Side-chain swaps in a nanobody designed against a clostridial YlbF family regulator

The target was a YlbF family regulator from Clostridia, or possibly one domain of it. The site was largely helical, mixing nonpolar side chains with polar and charged ones.

Target sequence: MRRIDELKKEIIHEILNSEEYREYRRLQSEINRTPDLKRQVDEFRMRNFELQNSENVPDMFAAMENLNKEYADMRNQDIVNRYLMTEITFCRFMRDIYKDIAEAIDIDLDFLG

Starting nanobody (124 residues): QVQLQESGGGLVQAGGSLRLSCAASGRLYSNYAMGWFRQAPGKEREFVATVILSDGTTVYADFVKGRFTLSRDNAKNMVYLQMNSLKPEDTAVYYCGAGLFDVDGKRPLYLYYWGQGTQVTVSS

Numbering is sequential along each chain, without an antibody numbering scheme. No nanobody was made or assayed, and all structures and binding effects were computed.

At the start, the binder's CDR3 loop supplied most contacts, CDR1 rested on target M85, and the framework met target F61. Each step made its swaps together on the working design, the best so far, so no outcome could be assigned to a single swap.

Step 1. F101L, Y110G and L111Y, all in CDR3, came out far behind in the prediction, with no reliable placement. Binder Y110 had lain against target F44, R45 and L84, and L111 against target R75, N81 and L84. Glycine removed an entire ring, plausibly leaving that surface uncovered.

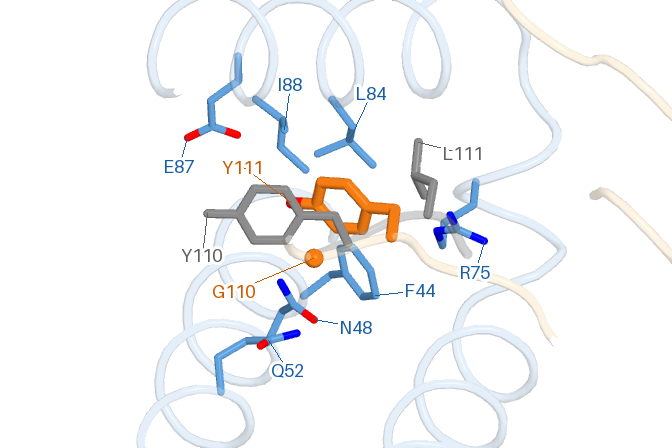
L111Y and Y110G near target F44, R75 and L84, with old side chains gray, new ones orange and target residues blue. These views use one predicted model apiece and draw its polar contacts as dashes; only those that persist from model to model count as bonds in the text.

Step 2. F101W and Y113F in CDR3 were predicted to diminish binding, and the pose became uncertain. Binder F101 had bonded to target R92 through its backbone, while Y113 only grazed target R75. These contacts did not explain the loss.

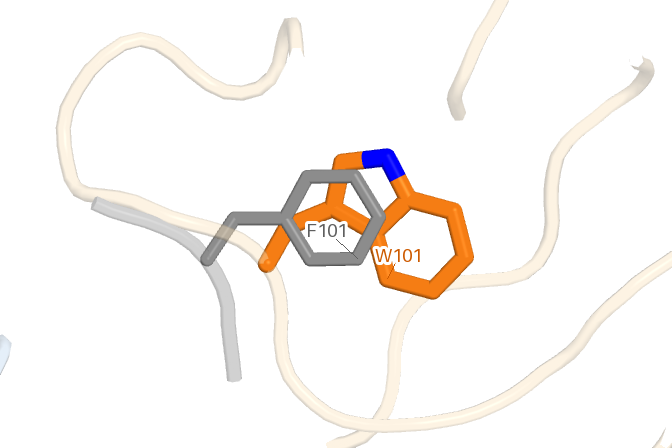
F101W, with no target residue near enough to draw.

Step 3. L100Y, P108L and Y110W in CDR3 gave a far poorer predicted binder, without a dependable pose. Binder L100 had nestled against target L84, M85 and I88, and the P108 backbone had bonded to target Q52. The larger rings may have crowded the nonpolar surface.

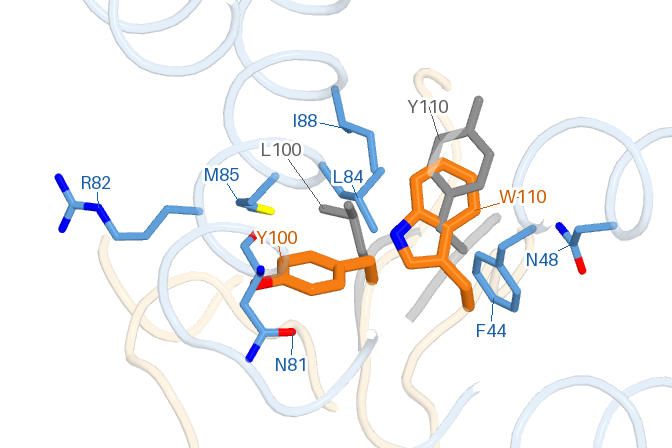
Y110W and L100Y near target F44, L84, M85 and I88.

Step 4. L109K and Y113N in CDR3 were predicted to boost binding and entered the working design. Binder K109 settled against target I88, which leucine had only brushed, while N113 made no lasting contact. Nearby, binder R107 bonded to the target Q52 backbone, P108 met target M64, and Y110 met target N48. Lysine's long hydrocarbon stem can cover a nonpolar neighbor, and the loop may have seated better overall.

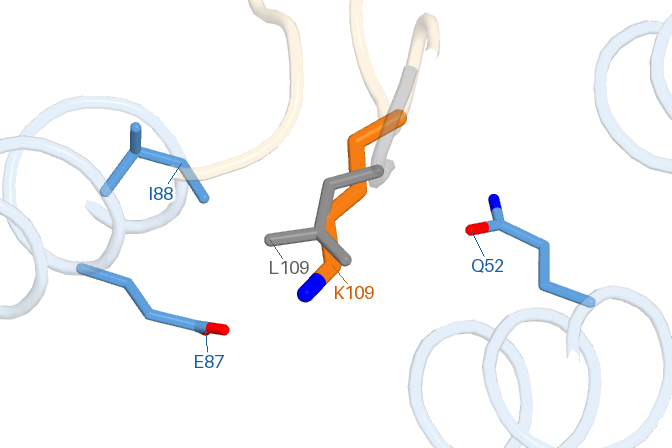
L109K near target Q52, E87 and I88.

Step 5. K109S and Y112W in CDR3 left predicted binding about level and were not kept. Serine scarcely reached target I88, and tryptophan lost tyrosine's hydrogen bond to target N68. Binder N31 also lost its bonds, but new ones, from binder Q39 to target D59 and the Y110 backbone to target N68, may have compensated.

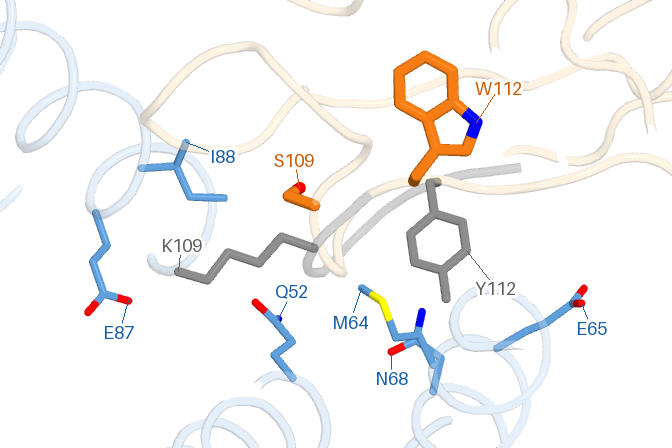
K109S and Y112W near target M64, N68 and I88.

Step 6. With Y29W in CDR1 and V103T in CDR3, the modelled interaction got weaker. The ring at binder position 29 moved from target M85 to D78 and N81. Threonine bonded to target R95 but gave up valine's contact with target C91. The binder N31 and F101 backbones also lost bonds to target R92, perhaps outweighing the gain.

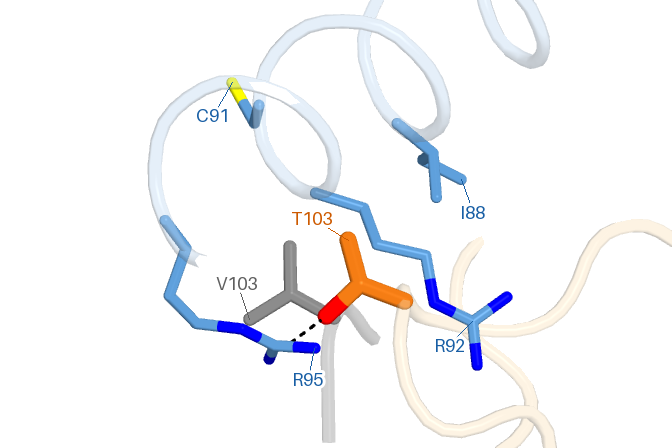
V103T near target C91, R92 and R95.

Step 7. F101K and Y110K in CDR3 were expected to reduce affinity sharply, and no pose was trustworthy. Binder Y110 had by now covered target F44, R45, N48, L84 and I88 and hydrogen-bonded to target E87. Lysine lacked its flat face, and both swaps added positive charge to a loop facing target arginines.

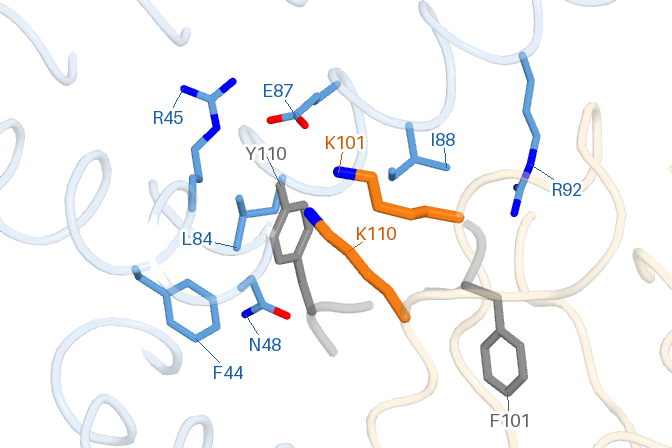
Y110K and F101K, laid onto the earlier pose, near target F44, E87 and R92.

Step 8. D102L and Y110D in CDR3 fell far behind in the prediction, leaving the placement unresolved. Binder D102 had made a backbone bond to target R92. Aspartate at 110 probably suited neither the nonpolar surface nor the acidic target E87.

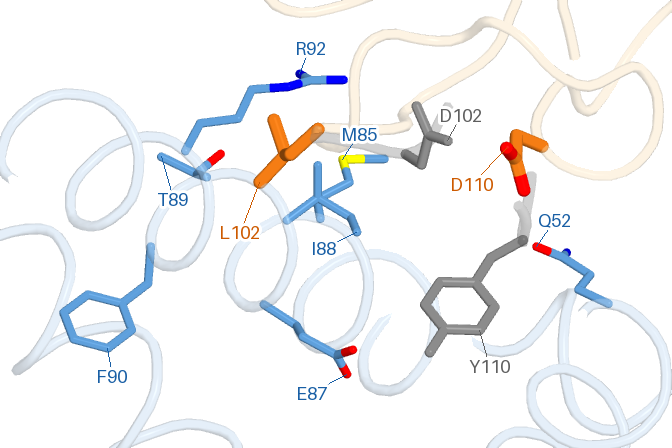
Y110D and D102L, laid onto the earlier pose, near target E87, I88 and R92.

Step 9. L100Y and Y110N in CDR3 were predicted to diminish binding greatly, with no credible pose. Both original side chains had covered target L84 and I88. Asparagine was likely too short and polar to replace the ring, and tyrosine at 100 again could not be judged alone.

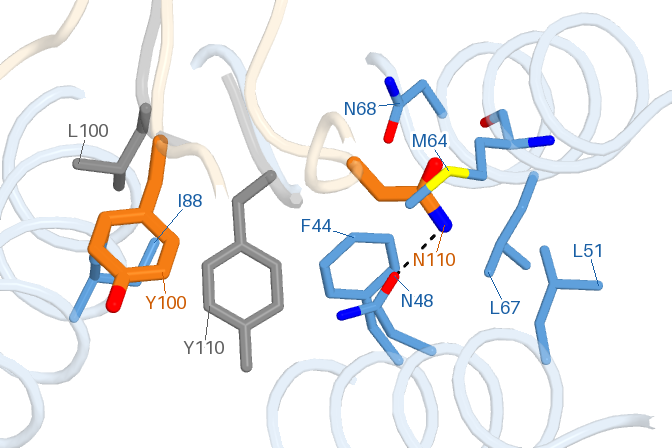
Y110N and L100Y near target F44, N48 and I88.

Step 10. Y110F and L111V in CDR3 made a much poorer predicted binder, which could not be placed reliably. Phenylalanine kept the ring but lacked the hydroxyl for bonding to target E87. That bond may have mattered, although shortening binder L111, which had touched target N81, could also have been responsible.

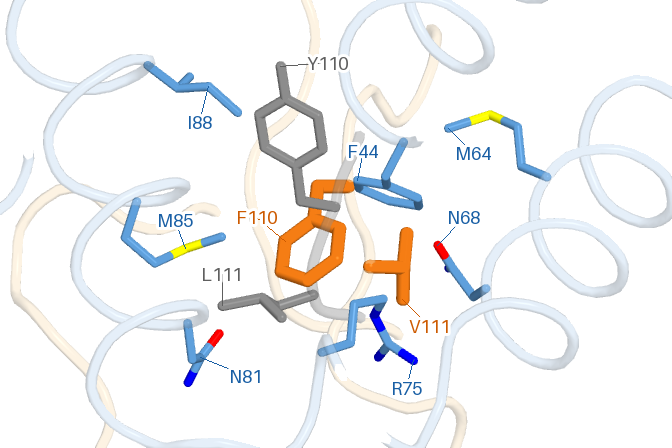
Y110F and L111V near target F44, N81 and I88.

Step 11. After Y29F in CDR1 and Y110R in CDR3, the modelled interaction was much weaker and its geometry uncertain. Binder Y29 had leaned on target M85, and phenylalanine preserved its ring. Arginine was the more drastic change, probably fitting poorly among target F44, L84 and I88.

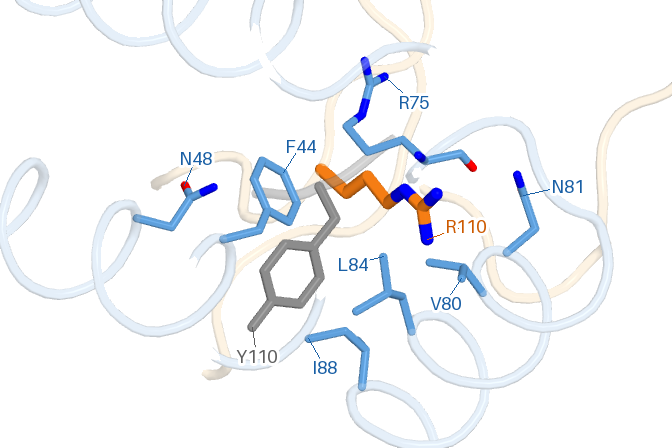
Y110R, laid onto the earlier pose, near target F44, L84 and I88.

Step 12. P108F and Y112N in CDR3 came out far ahead in the prediction and were carried forward. The pose shifted. Binder P108 had touched target M64, whereas F108 bonded through its backbone to target Q52. N112 replaced tyrosine's contacts with target N68 by a backbone bond. Binder Y29 left target M85 to bond with D78 and the N76 backbone, while binder N31 lost bonds to target M85 and T89. Removing a rigid proline and a bulky tyrosine may have let the loop reseat.

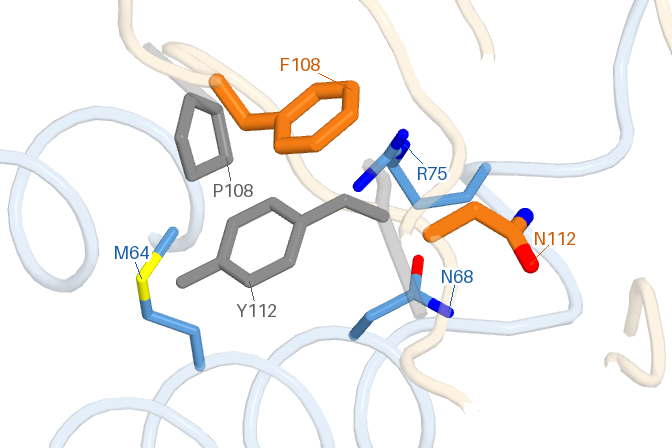
Y112N and P108F near target M64, N68 and R75, with the old binder laid onto the new pose.

Step 13. F101W and N113L in CDR3 were expected to reduce affinity. Either ring at binder position 101 only skimmed target I88, and leucine largely lost asparagine's contact with target E65. Binder N112 gained hydrogen bonds, but the F108 and Y110 backbones lost theirs to target Q52 and R75, suggesting a less favorable loop position.

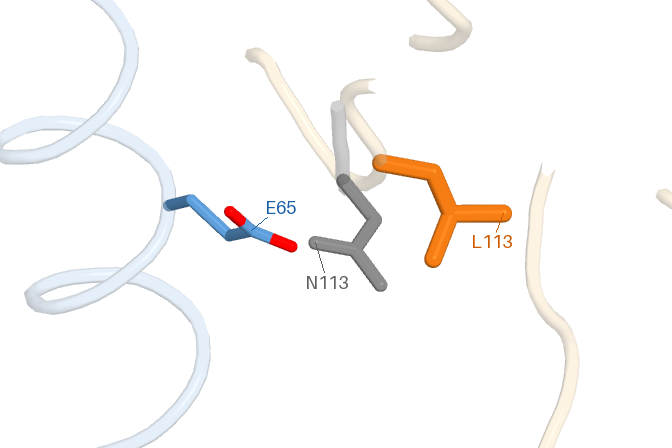
N113L beside target E65.

Step 14. L100V and Y110Q in CDR3 were predicted to diminish binding severely, and no convincing pose emerged. Binder L100 had covered target L84 and M85, while Y110 still spanned target F44, N48, L84 and I88. Both replacements offered less nonpolar surface, a likely cost.

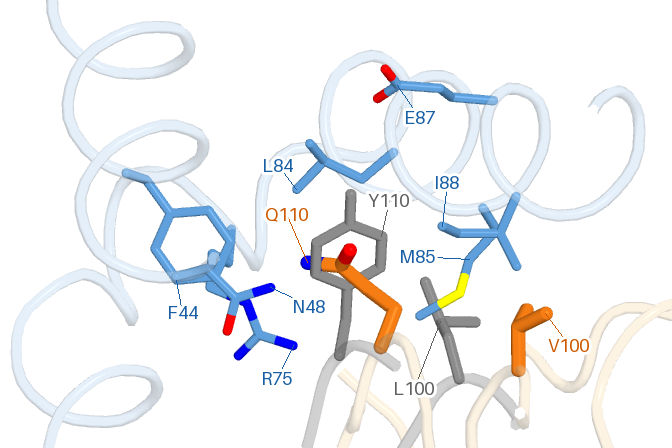
Y110Q and L100V near target F44, L84, M85 and I88.

Step 15. Y32F in CDR1 and D104H in CDR3 yielded a poorer predicted binder. Either ring at binder position 32 made only glancing contact. Histidine still touched target R92 but lost aspartate's salt bridges to R92 and R95, which probably outweighed relief from the like charge of target D96. Binder Y29 also lost its bond to target D78.

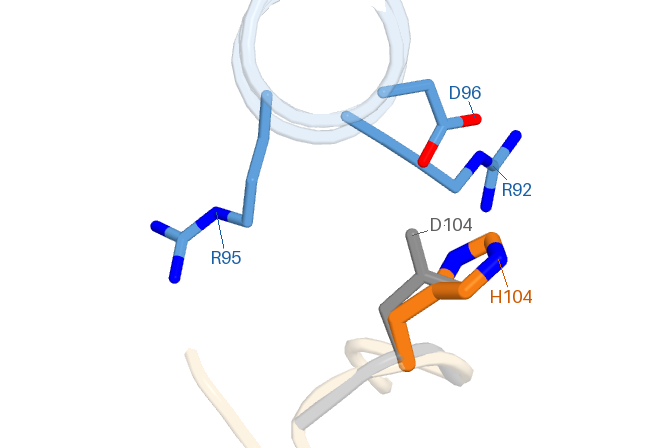
D104H near target R92, R95 and D96.

Step 16. N31V in CDR1, with V103I and F108D in CDR3, came out far behind in the prediction and had no dependable placement. Valine could not reproduce the side-chain hydrogen bonding of binder N31, which had bonded to target N81. Binder V103 had touched target R92, and the F108 backbone had bonded to target Q52. The main cause remained unclear.

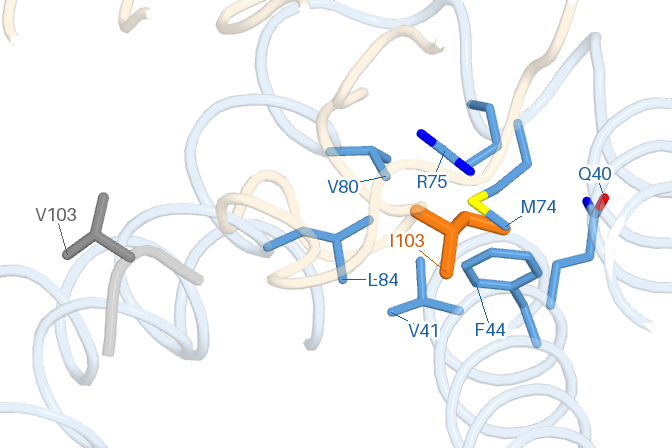
V103I, laid onto the earlier pose, near target F44, R75 and L84.

Step 17. V103T and F108W in CDR3 made the modelled interaction far weaker. Threonine exchanged packing against target R92 for a hydrogen bond, and tryptophan met target F61 in place of the backbone bond to Q52. Bonds from binder Y29 to target D78 and from the L111 backbone to target R75 disappeared. The larger ring may have displaced the loop.

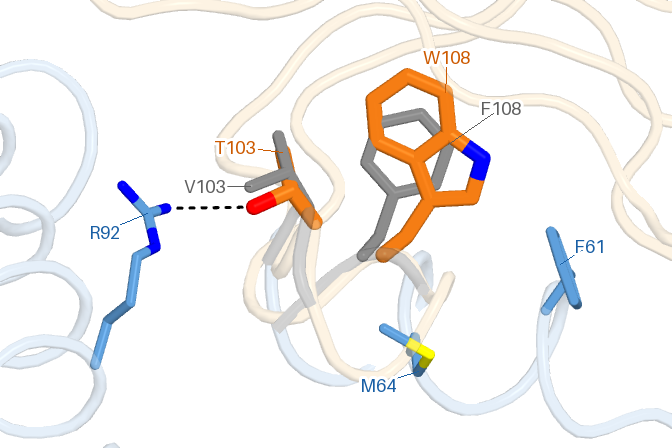
F108W and V103T near target F61, M64 and R92.

Step 18. Y32D in CDR1, with G105L and N113Y in CDR3, was expected to enhance affinity, and all were kept. Binder D32 hydrogen-bonded to target N81, which tyrosine had only grazed. L105 lay against target R95, where glycine had made no lasting contact, and the restored Y113 just brushed target E65 and N76. Binder D102 gained packing against target I88 and R92. These additions apparently outweighed lost bonds from binder Y29 to target D78 and F108 to target Q52.

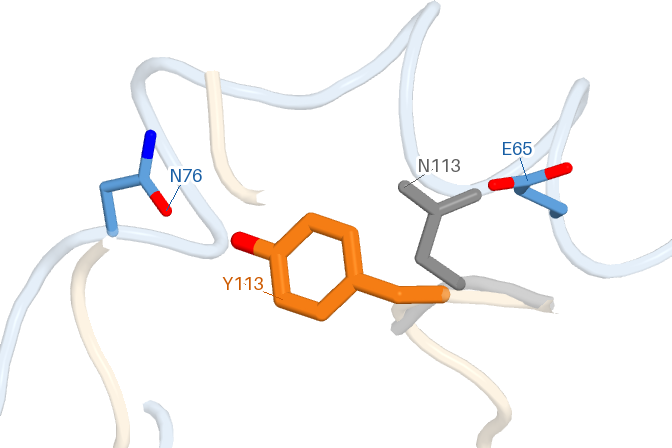
N113Y near target E65 and N76.

The design from step 18 was the best overall. It carried Y32D, G105L, P108F, L109K and Y112N, had a confidently modelled interface, and came out far ahead of the start in the prediction.

Final nanobody: QVQLQESGGGLVQAGGSLRLSCAASGRLYSNDAMGWFRQAPGKEREFVATVILSDGTTVYADFVKGRFTLSRDNAKNMVYLQMNSLKPEDTAVYYCGAGLFDVDLKRFKYLNYWGQGTQVTVSS

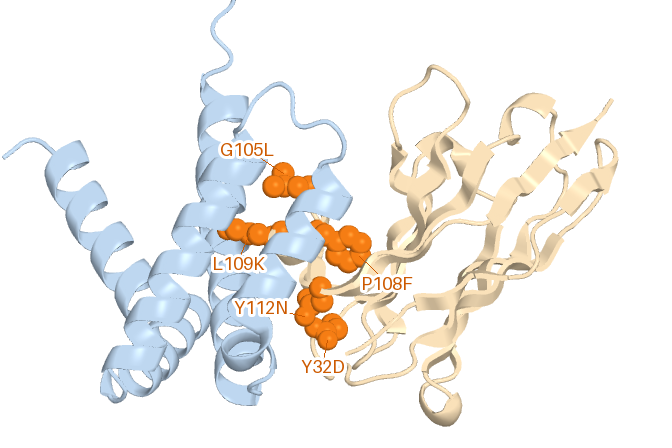
The final complex, with the target pale blue, the binder pale orange and side chains differing from the start as orange spheres.

The predictions favored tyrosine at binder position 110, covering target F44, L84 and I88 and bonding to E87, with leucine at 100 against target L84 and M85. Every variant replacing either was a far poorer predicted binder, although each carried other swaps. Binder F37, L111 and W114 supplied nonpolar cover for target F61.

Around this core, the favored design matched charges and hydrogen bonds. Binder D102 and D104 paired with target R95 and R92, K109 with target E87, and framework R45 with target D59. Binder N31 and D32 bonded to target N81, Y29 to the target N76 backbone, and N112 to target N68 and R75, while L105 covered target R95. Phenylalanine at 108 accompanied the largest predicted gain, though its ring had no clear contact to explain it. The predictions argued against replacing binder Y110 or L100 and, more tentatively, against removing the charge at 104 or placing threonine at 103 or tryptophan at 101 or 108.